Engineer: The starting design is a 68-residue minibinder against a transposase IS200-like domain-containing protein.

Target: MGVTLRTNANIAFQCAYHVVWCPKYRRKVIGGRMERRLKEIIVEVIEEKGAWLIEMETMPDHVHLLVEVDPQYGVHKLVKAIKGRSSRLLREEFPWLRSRLPSLWTNSYFVATVGGAPLSVIKRYVETQKDR

Starting binder: MNYEEMSLEELKEELERKVRENPQIAVFGPSEGPIDEEDLMELLRASLYVLESIIAELREEEEEAAAQ

Computed backbone of the complex, before any changes:
Amino acid sequence: MGVTLRTNANIAFQCAYHVVWCPKYRRKVIGGRMERRLKEIIVEVIEEKGAWLIEMETMPDHVHLLVEVDPQYGVHKLVKAIKGRSSRLLREEFPWLRSRLPSLWTNSYFVATVGGAPLSVIKRYVETQKDR
Amino acid sequence: MNYEEMSLEELKEELERKVRENPQIAVFGPSEGPIDEEDLMELLRASLYVLESIIAELREEEEEAAAQ
């Protein structure tokens, strides 16, 4: 089943984002009390930013979230907030992170979406139909 | 497959293949500033393992739908 366009043409699509990031060098530092605190911080930031956590998986060497985010706020701002706050708080609360790593996280993260046609394609199609 | 033994180019090729074979999935490259090659390789490895999970879940959903 392809994309279904609604008659009122005020269509906004939200999709869940799979987000993955890892500690510097993919070092296996996520565990025990540090892991519990990381999960608390993630939940706190997600709630504060008005996003929705669908699924969270923390492994020793990476984090995987499935989140819904308001497209106007954006997944990039959410992930930046999570990584920034967690890096500051966890390095403060667990000083061994500072001695083991030059930074907690790598500079980047991976995003994947699962679903139908891209929003840009749908929006362009709707706009061209209106401008006949 | 053992992503730990792949070169950066092999990791990129594997990611491209998974996306090509699974058209429901869209991926985005590094989303924050410059990343060195070692960190990029490690991010790709973690991401490919997660992507395997996502693909397996999609296949299970397809099999369940087909069984009705």

How does it sit?

Analyst: Every structure and outcome here is a computational prediction, and none comes from an assay. The binder's strand pairs with a target strand, with backbone hydrogen bonds from binder A26 and F28 to target T113 and V111. Its second helix lies across the target's sheet, while binder L15, V27 and S47 gather around target F110. Acidic binder residues form salt bridges with target K24, R26 and K83.

Engineer: Binder V50, in the second helix, rests against target V20 and H64. What does V50->T do?

Analyst: It is predicted to destabilize the complex greatly. Threonine still meets target V20 but loses H64. It is about the size of valine, so the likely cost is a hydroxyl in a spot that suits a methyl group.

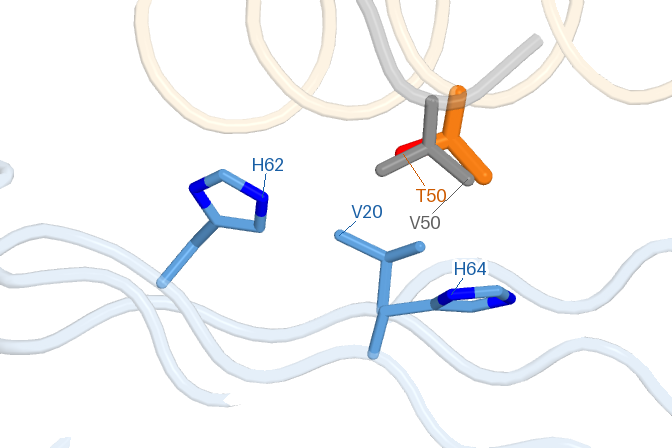
Binder V50->T, with the old side chain gray, the new one orange, and target V20, H62 and H64 blue. Here and below, any dashes link polar atoms that lie close in one sampled model; the text follows the consensus of the predictions, so the two can differ.

Engineer: How about V50->A together with L43->E? Binder L43, on the same helix, touches target S108 and Y109.

Analyst: That design is predicted to bind more weakly. It adopts a different pose, with E43 forming a salt bridge to target K24 and a hydrogen bond to the N107 backbone, and A50 against target F110. Lost hydrophobic bulk may outweigh these gains, though neither edit is isolated.

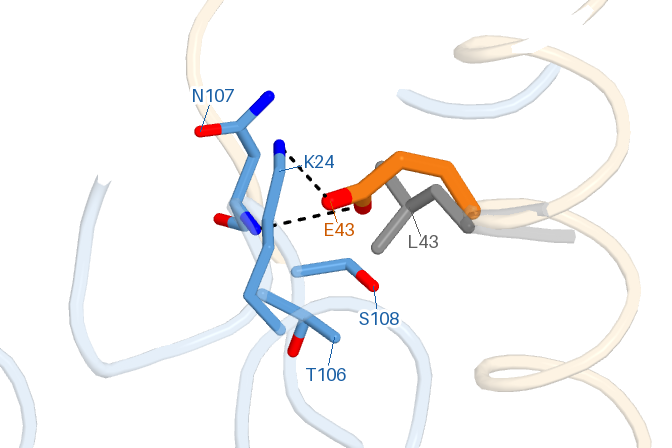
Binder L43->E near target K24, T106, N107 and S108, with the old binder overlaid on the new pose.

Engineer: Binder E42, also in that helix, lies against target Y25 and forms a salt bridge with R26. What about E42->Y?

Analyst: The design is predicted to bind worse. Tyrosine touches both target residues but cannot form the salt bridge, and the bridge from binder D36 to target K24 also goes. Binder R45 now sits near target R26, so a poorer charge balance may be responsible.

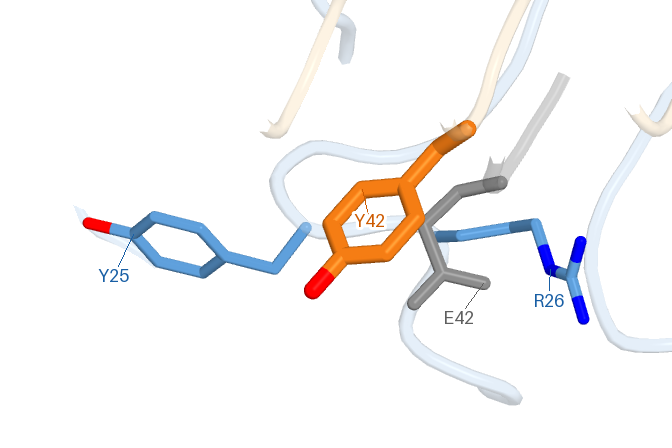
Binder E42->Y beside target Y25 and R26.

Engineer: And E42->L with I54->T? Binder I54, further along the helix, leans on target H18.

Analyst: Together they are predicted to destabilize the complex severely. No reliable placement of the binder emerges, so there are no contacts to interpret and no way to divide the blame.

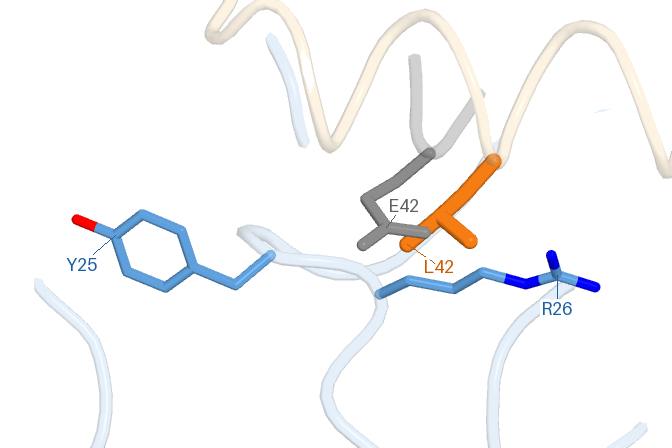
Binder E42->L with target Y25 and R26.

Engineer: In the binder's strand, F28 lays its ring against target V111 and T113. What happens with F28->A?

Analyst: This design is predicted to bind more tightly and becomes the incumbent, the design that further edits build on. Alanine keeps the backbone bond to target V111, the pose shifts, and binder V27 gains contact with target A112. Removing the ring probably lets the paired strands settle together.

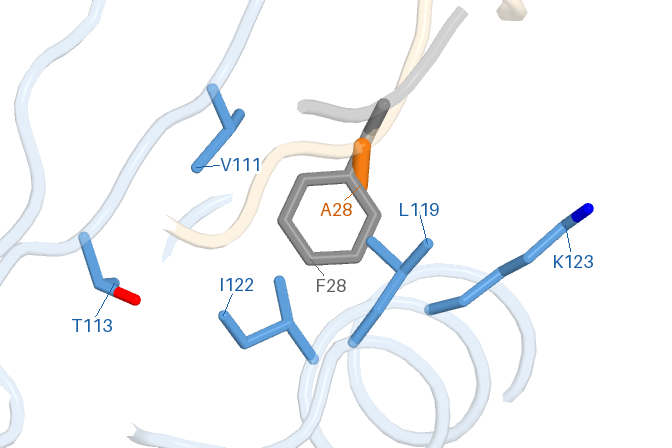
Binder F28->A among target V111, T113, L119 and I122.

Engineer: Nearby, binder A26 pairs its backbone with target T113. How does A26->L fare?

Analyst: It is predicted to bind more weakly than the incumbent. The backbone bond survives, but leucine adds no packing of its own, and binder V27 loses target A112. The extra bulk may disturb how the strand sits.

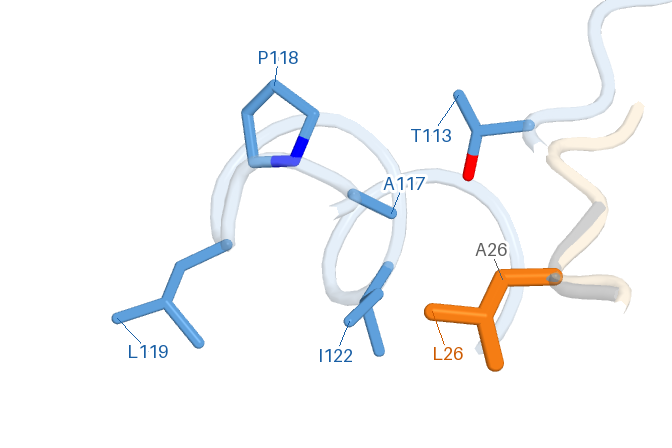
Binder A26->L near target T113, P118 and L119.

Engineer: What about A26->P, at that same partner of target T113?

Analyst: The prediction is that it binds far worse. Proline still hydrogen-bonds to target T113 and reaches L119, but binder Q24 loses its backbone bond to target G115, binder L58 leaves target V114, and binder E32 loses its bridge to target K83. The rigid ring may distort the neighbouring backbone.

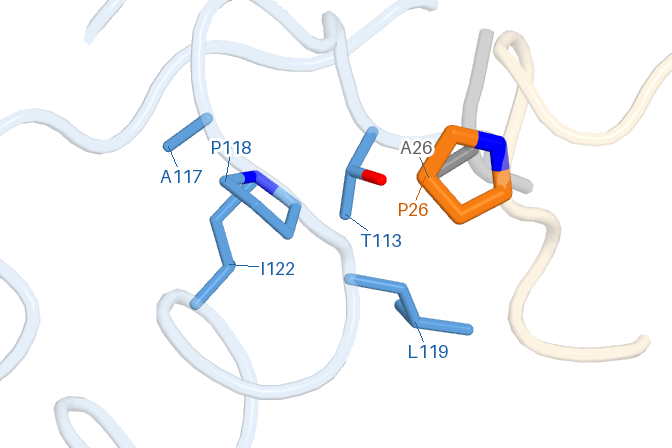
Binder A26->P near target T113, P118 and L119.

Engineer: Binder E4, in a loop near the N-terminus, forms a salt bridge with target R26. What does E4->L do?

Analyst: It is predicted to destabilize the complex. Leucine finds no lasting contact with the target, the pose shifts, and the bridge from binder E32 to target K83 disappears. The charge pair at E4 probably helps hold the binder in position.

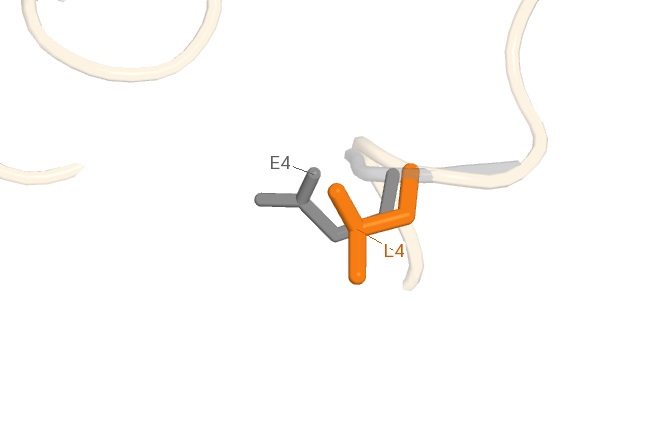
Binder E4->L, with the old binder overlaid on the new pose and no target residue near enough to show.

Engineer: Back at binder I54, against target H18, what comes of I54->Q?

Analyst: That design is predicted to bind much more weakly. Glutamine hydrogen-bonds to target H18 and touches H64, while binder L58 loses target V114. The new bond presumably fails to repay the cost of taking a polar amide out of water.

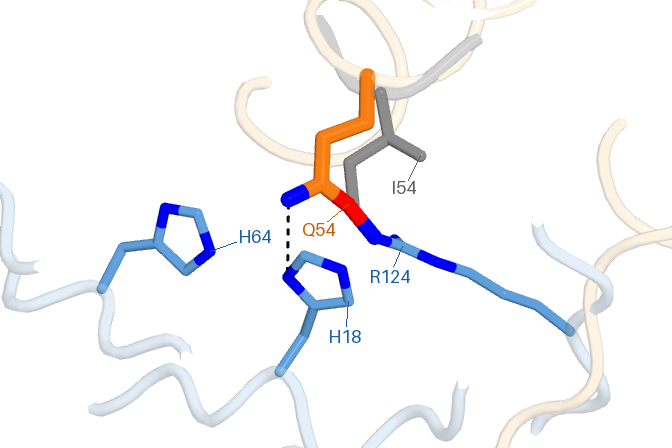
Binder I54->Q near target H18, H64 and R124, with the old binder overlaid on the new pose.

Engineer: And I54->S, at the same contact with target H18?

Analyst: It is predicted to bind much worse too. Serine only grazes target H18 and H64, and binder V27 loses target A112. With both a long and a short polar residue faring badly, this position seems to need hydrophobic bulk.

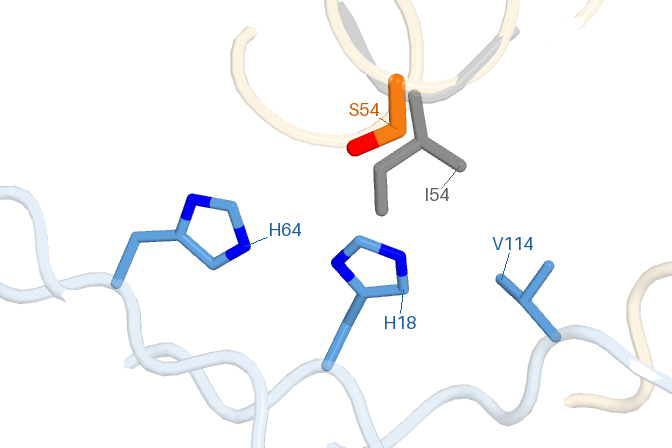
Binder I54->S with target H18, H64 and V114.

Engineer: Binder I35, in the loop after the strand, just brushes target N107 and S108. What about I35->F?

Analyst: The edit is predicted to destabilize the complex. The ring makes fuller contact with both target residues, but the pose shifts and binder E32 loses its bridge to target K83. Accommodating the ring may cost more than it returns.

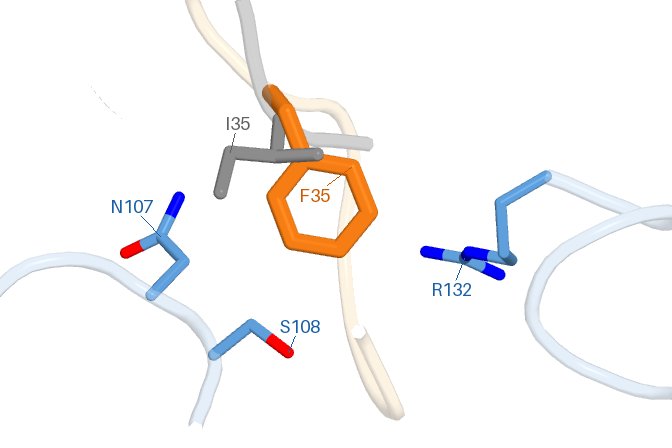
Binder I35->F beside target N107, S108 and R132.

Engineer: Binder P30, in the strand, makes only glancing contact with target S108 and Y109. What does P30->V do?

Analyst: It is predicted to stabilize the complex, so the incumbent now carries F28->A and P30->V. Valine forms a backbone hydrogen bond with target Y109 and nestles against Y109 and I122. In the shifted pose, binder L43 reaches target F110, although binder E32 loses its bridge to target K83. Unlike proline, valine has a backbone NH and favors strands, which probably helps extend the pairing.

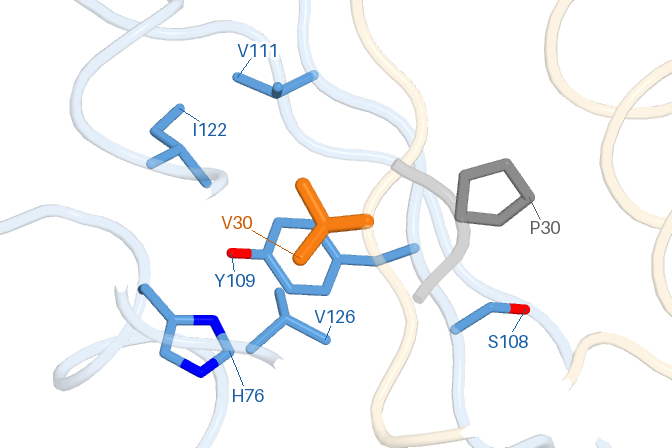
Binder P30->V among target S108, Y109, V111 and I122.

Engineer: How about A28->T with E38->Y? Binder A28 bonds to the backbone of target V111, and binder E38, in the second helix, skims target Y25.

Analyst: Predicted binding is essentially unchanged, and the incumbent stays. Threonine keeps the backbone bond and touches target L119 and I122, while tyrosine rests on target Y25. The added contacts don't explain the lack of gain, and the edits could be offsetting each other.

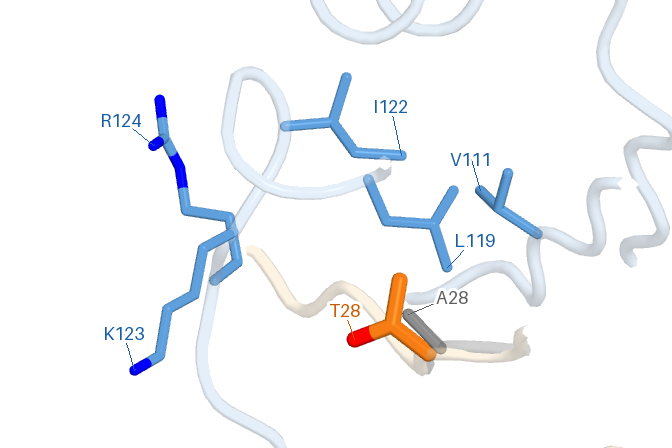
Binder A28->T near target V111, L119 and I122.

Engineer: And A28->V with V50->L? Those binder positions pair with target V111 and touch target V20 and H64, respectively.

Analyst: This design is predicted to bind far more weakly. V28 adds side-chain contact with target V111 and L50 adds target H18, but the pose shifts and binder A46 loses target H62. Leucine might wedge the helix out of place, though V28 could also contribute.

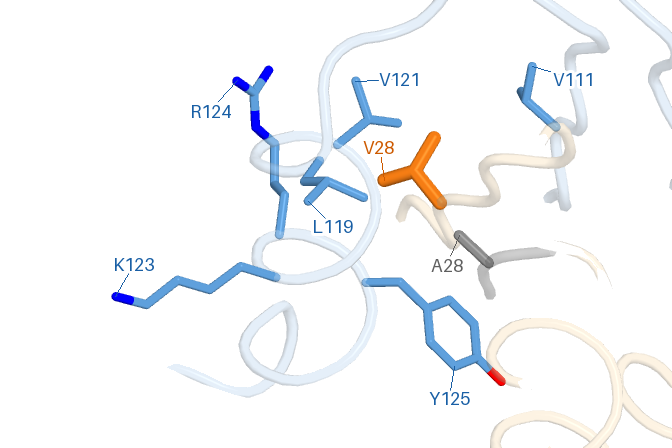
Binder A28->V near target V111, L119 and V121.

Engineer: What does A28->E do by itself, opposite target V111?

Analyst: Compared with the incumbent, it is predicted to bind worse. Glutamate keeps the backbone bond and gains a hydrogen bond to target H76, but the pose moves and binder E32 loses its backbone bond to target N107. A long, charged side chain may fit poorly beside this largely nonpolar patch.

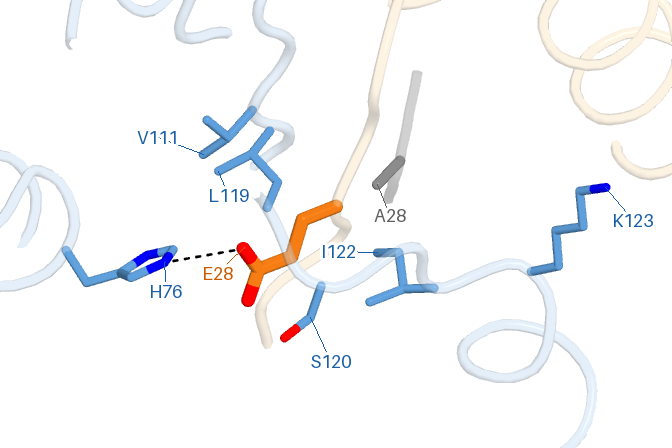
Binder A28->E with target H76, V111, L119 and I122.

Engineer: What about E42->Q with A46->P, in the second helix? Binder E42 has its salt bridge to target R26, and binder A46 touches target H62.

Analyst: The pair is predicted to stabilize the complex, and both edits join the incumbent. Glutamine holds target R26 through a hydrogen bond instead, and proline contacts both R26 and H62. Proline often strains a helix, but here its ring may fill a gap while glutamine preserves a polar link. Neither can be credited alone.

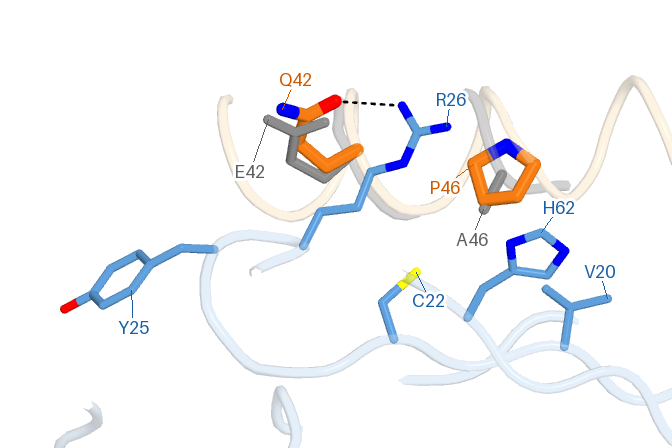
Binder A46->P and E42->Q near target Y25, R26 and H62.

Engineer: Which design comes out best overall?

Analyst: The one carrying F28->A, P30->V, E42->Q and A46->P. It is predicted to bind far more tightly than the starting design, with a confidently modelled interface.

Its sequence is: MNYEEMSLEELKEELERKVRENPQIAVAGVSEGPIDEEDLMQLLRPSLYVLESIIAELREEEEEAAAQ

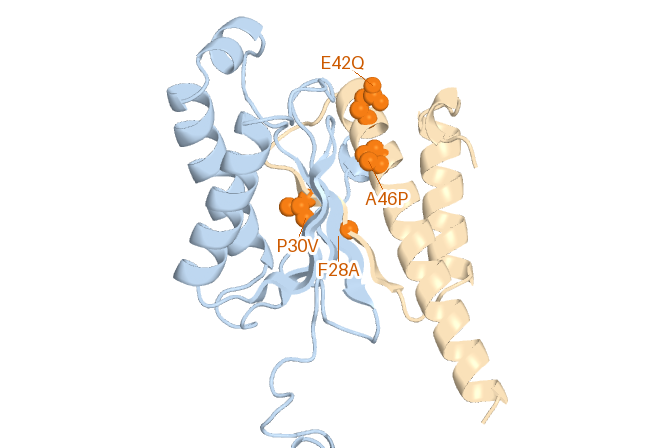
The whole final complex, with the target pale blue, the binder pale orange, and side chains that differ from the start as orange spheres.

Engineer: So what does this target want from a binder?

Analyst: The predictions favor a strand whose backbone pairs with target Y109, V111 and T113. That means alanine at binder position 26, a small residue such as alanine at 28, and a strand-forming residue such as valine at 30. They also favor hydrophobic contact across the target's sheet: binder L15, V27 and L43 around target F110, binder V50 against target V20 and H64, and binder I54 against target H18. At the target's K24 and R26 loop, the favored design keeps binder E4 and D39 acidic and combines a hydrogen-bonding glutamine at 42 with proline at 46.

On the binder, the predictions argue against polar residues at 50 and 54, leucine or proline at 26, phenylalanine or glutamate at 28, leucine at 4, and the aromatic replacements at 35 and 42. Extra contacts alone are a poor guide, since several designs gain them and are still predicted to bind more weakly.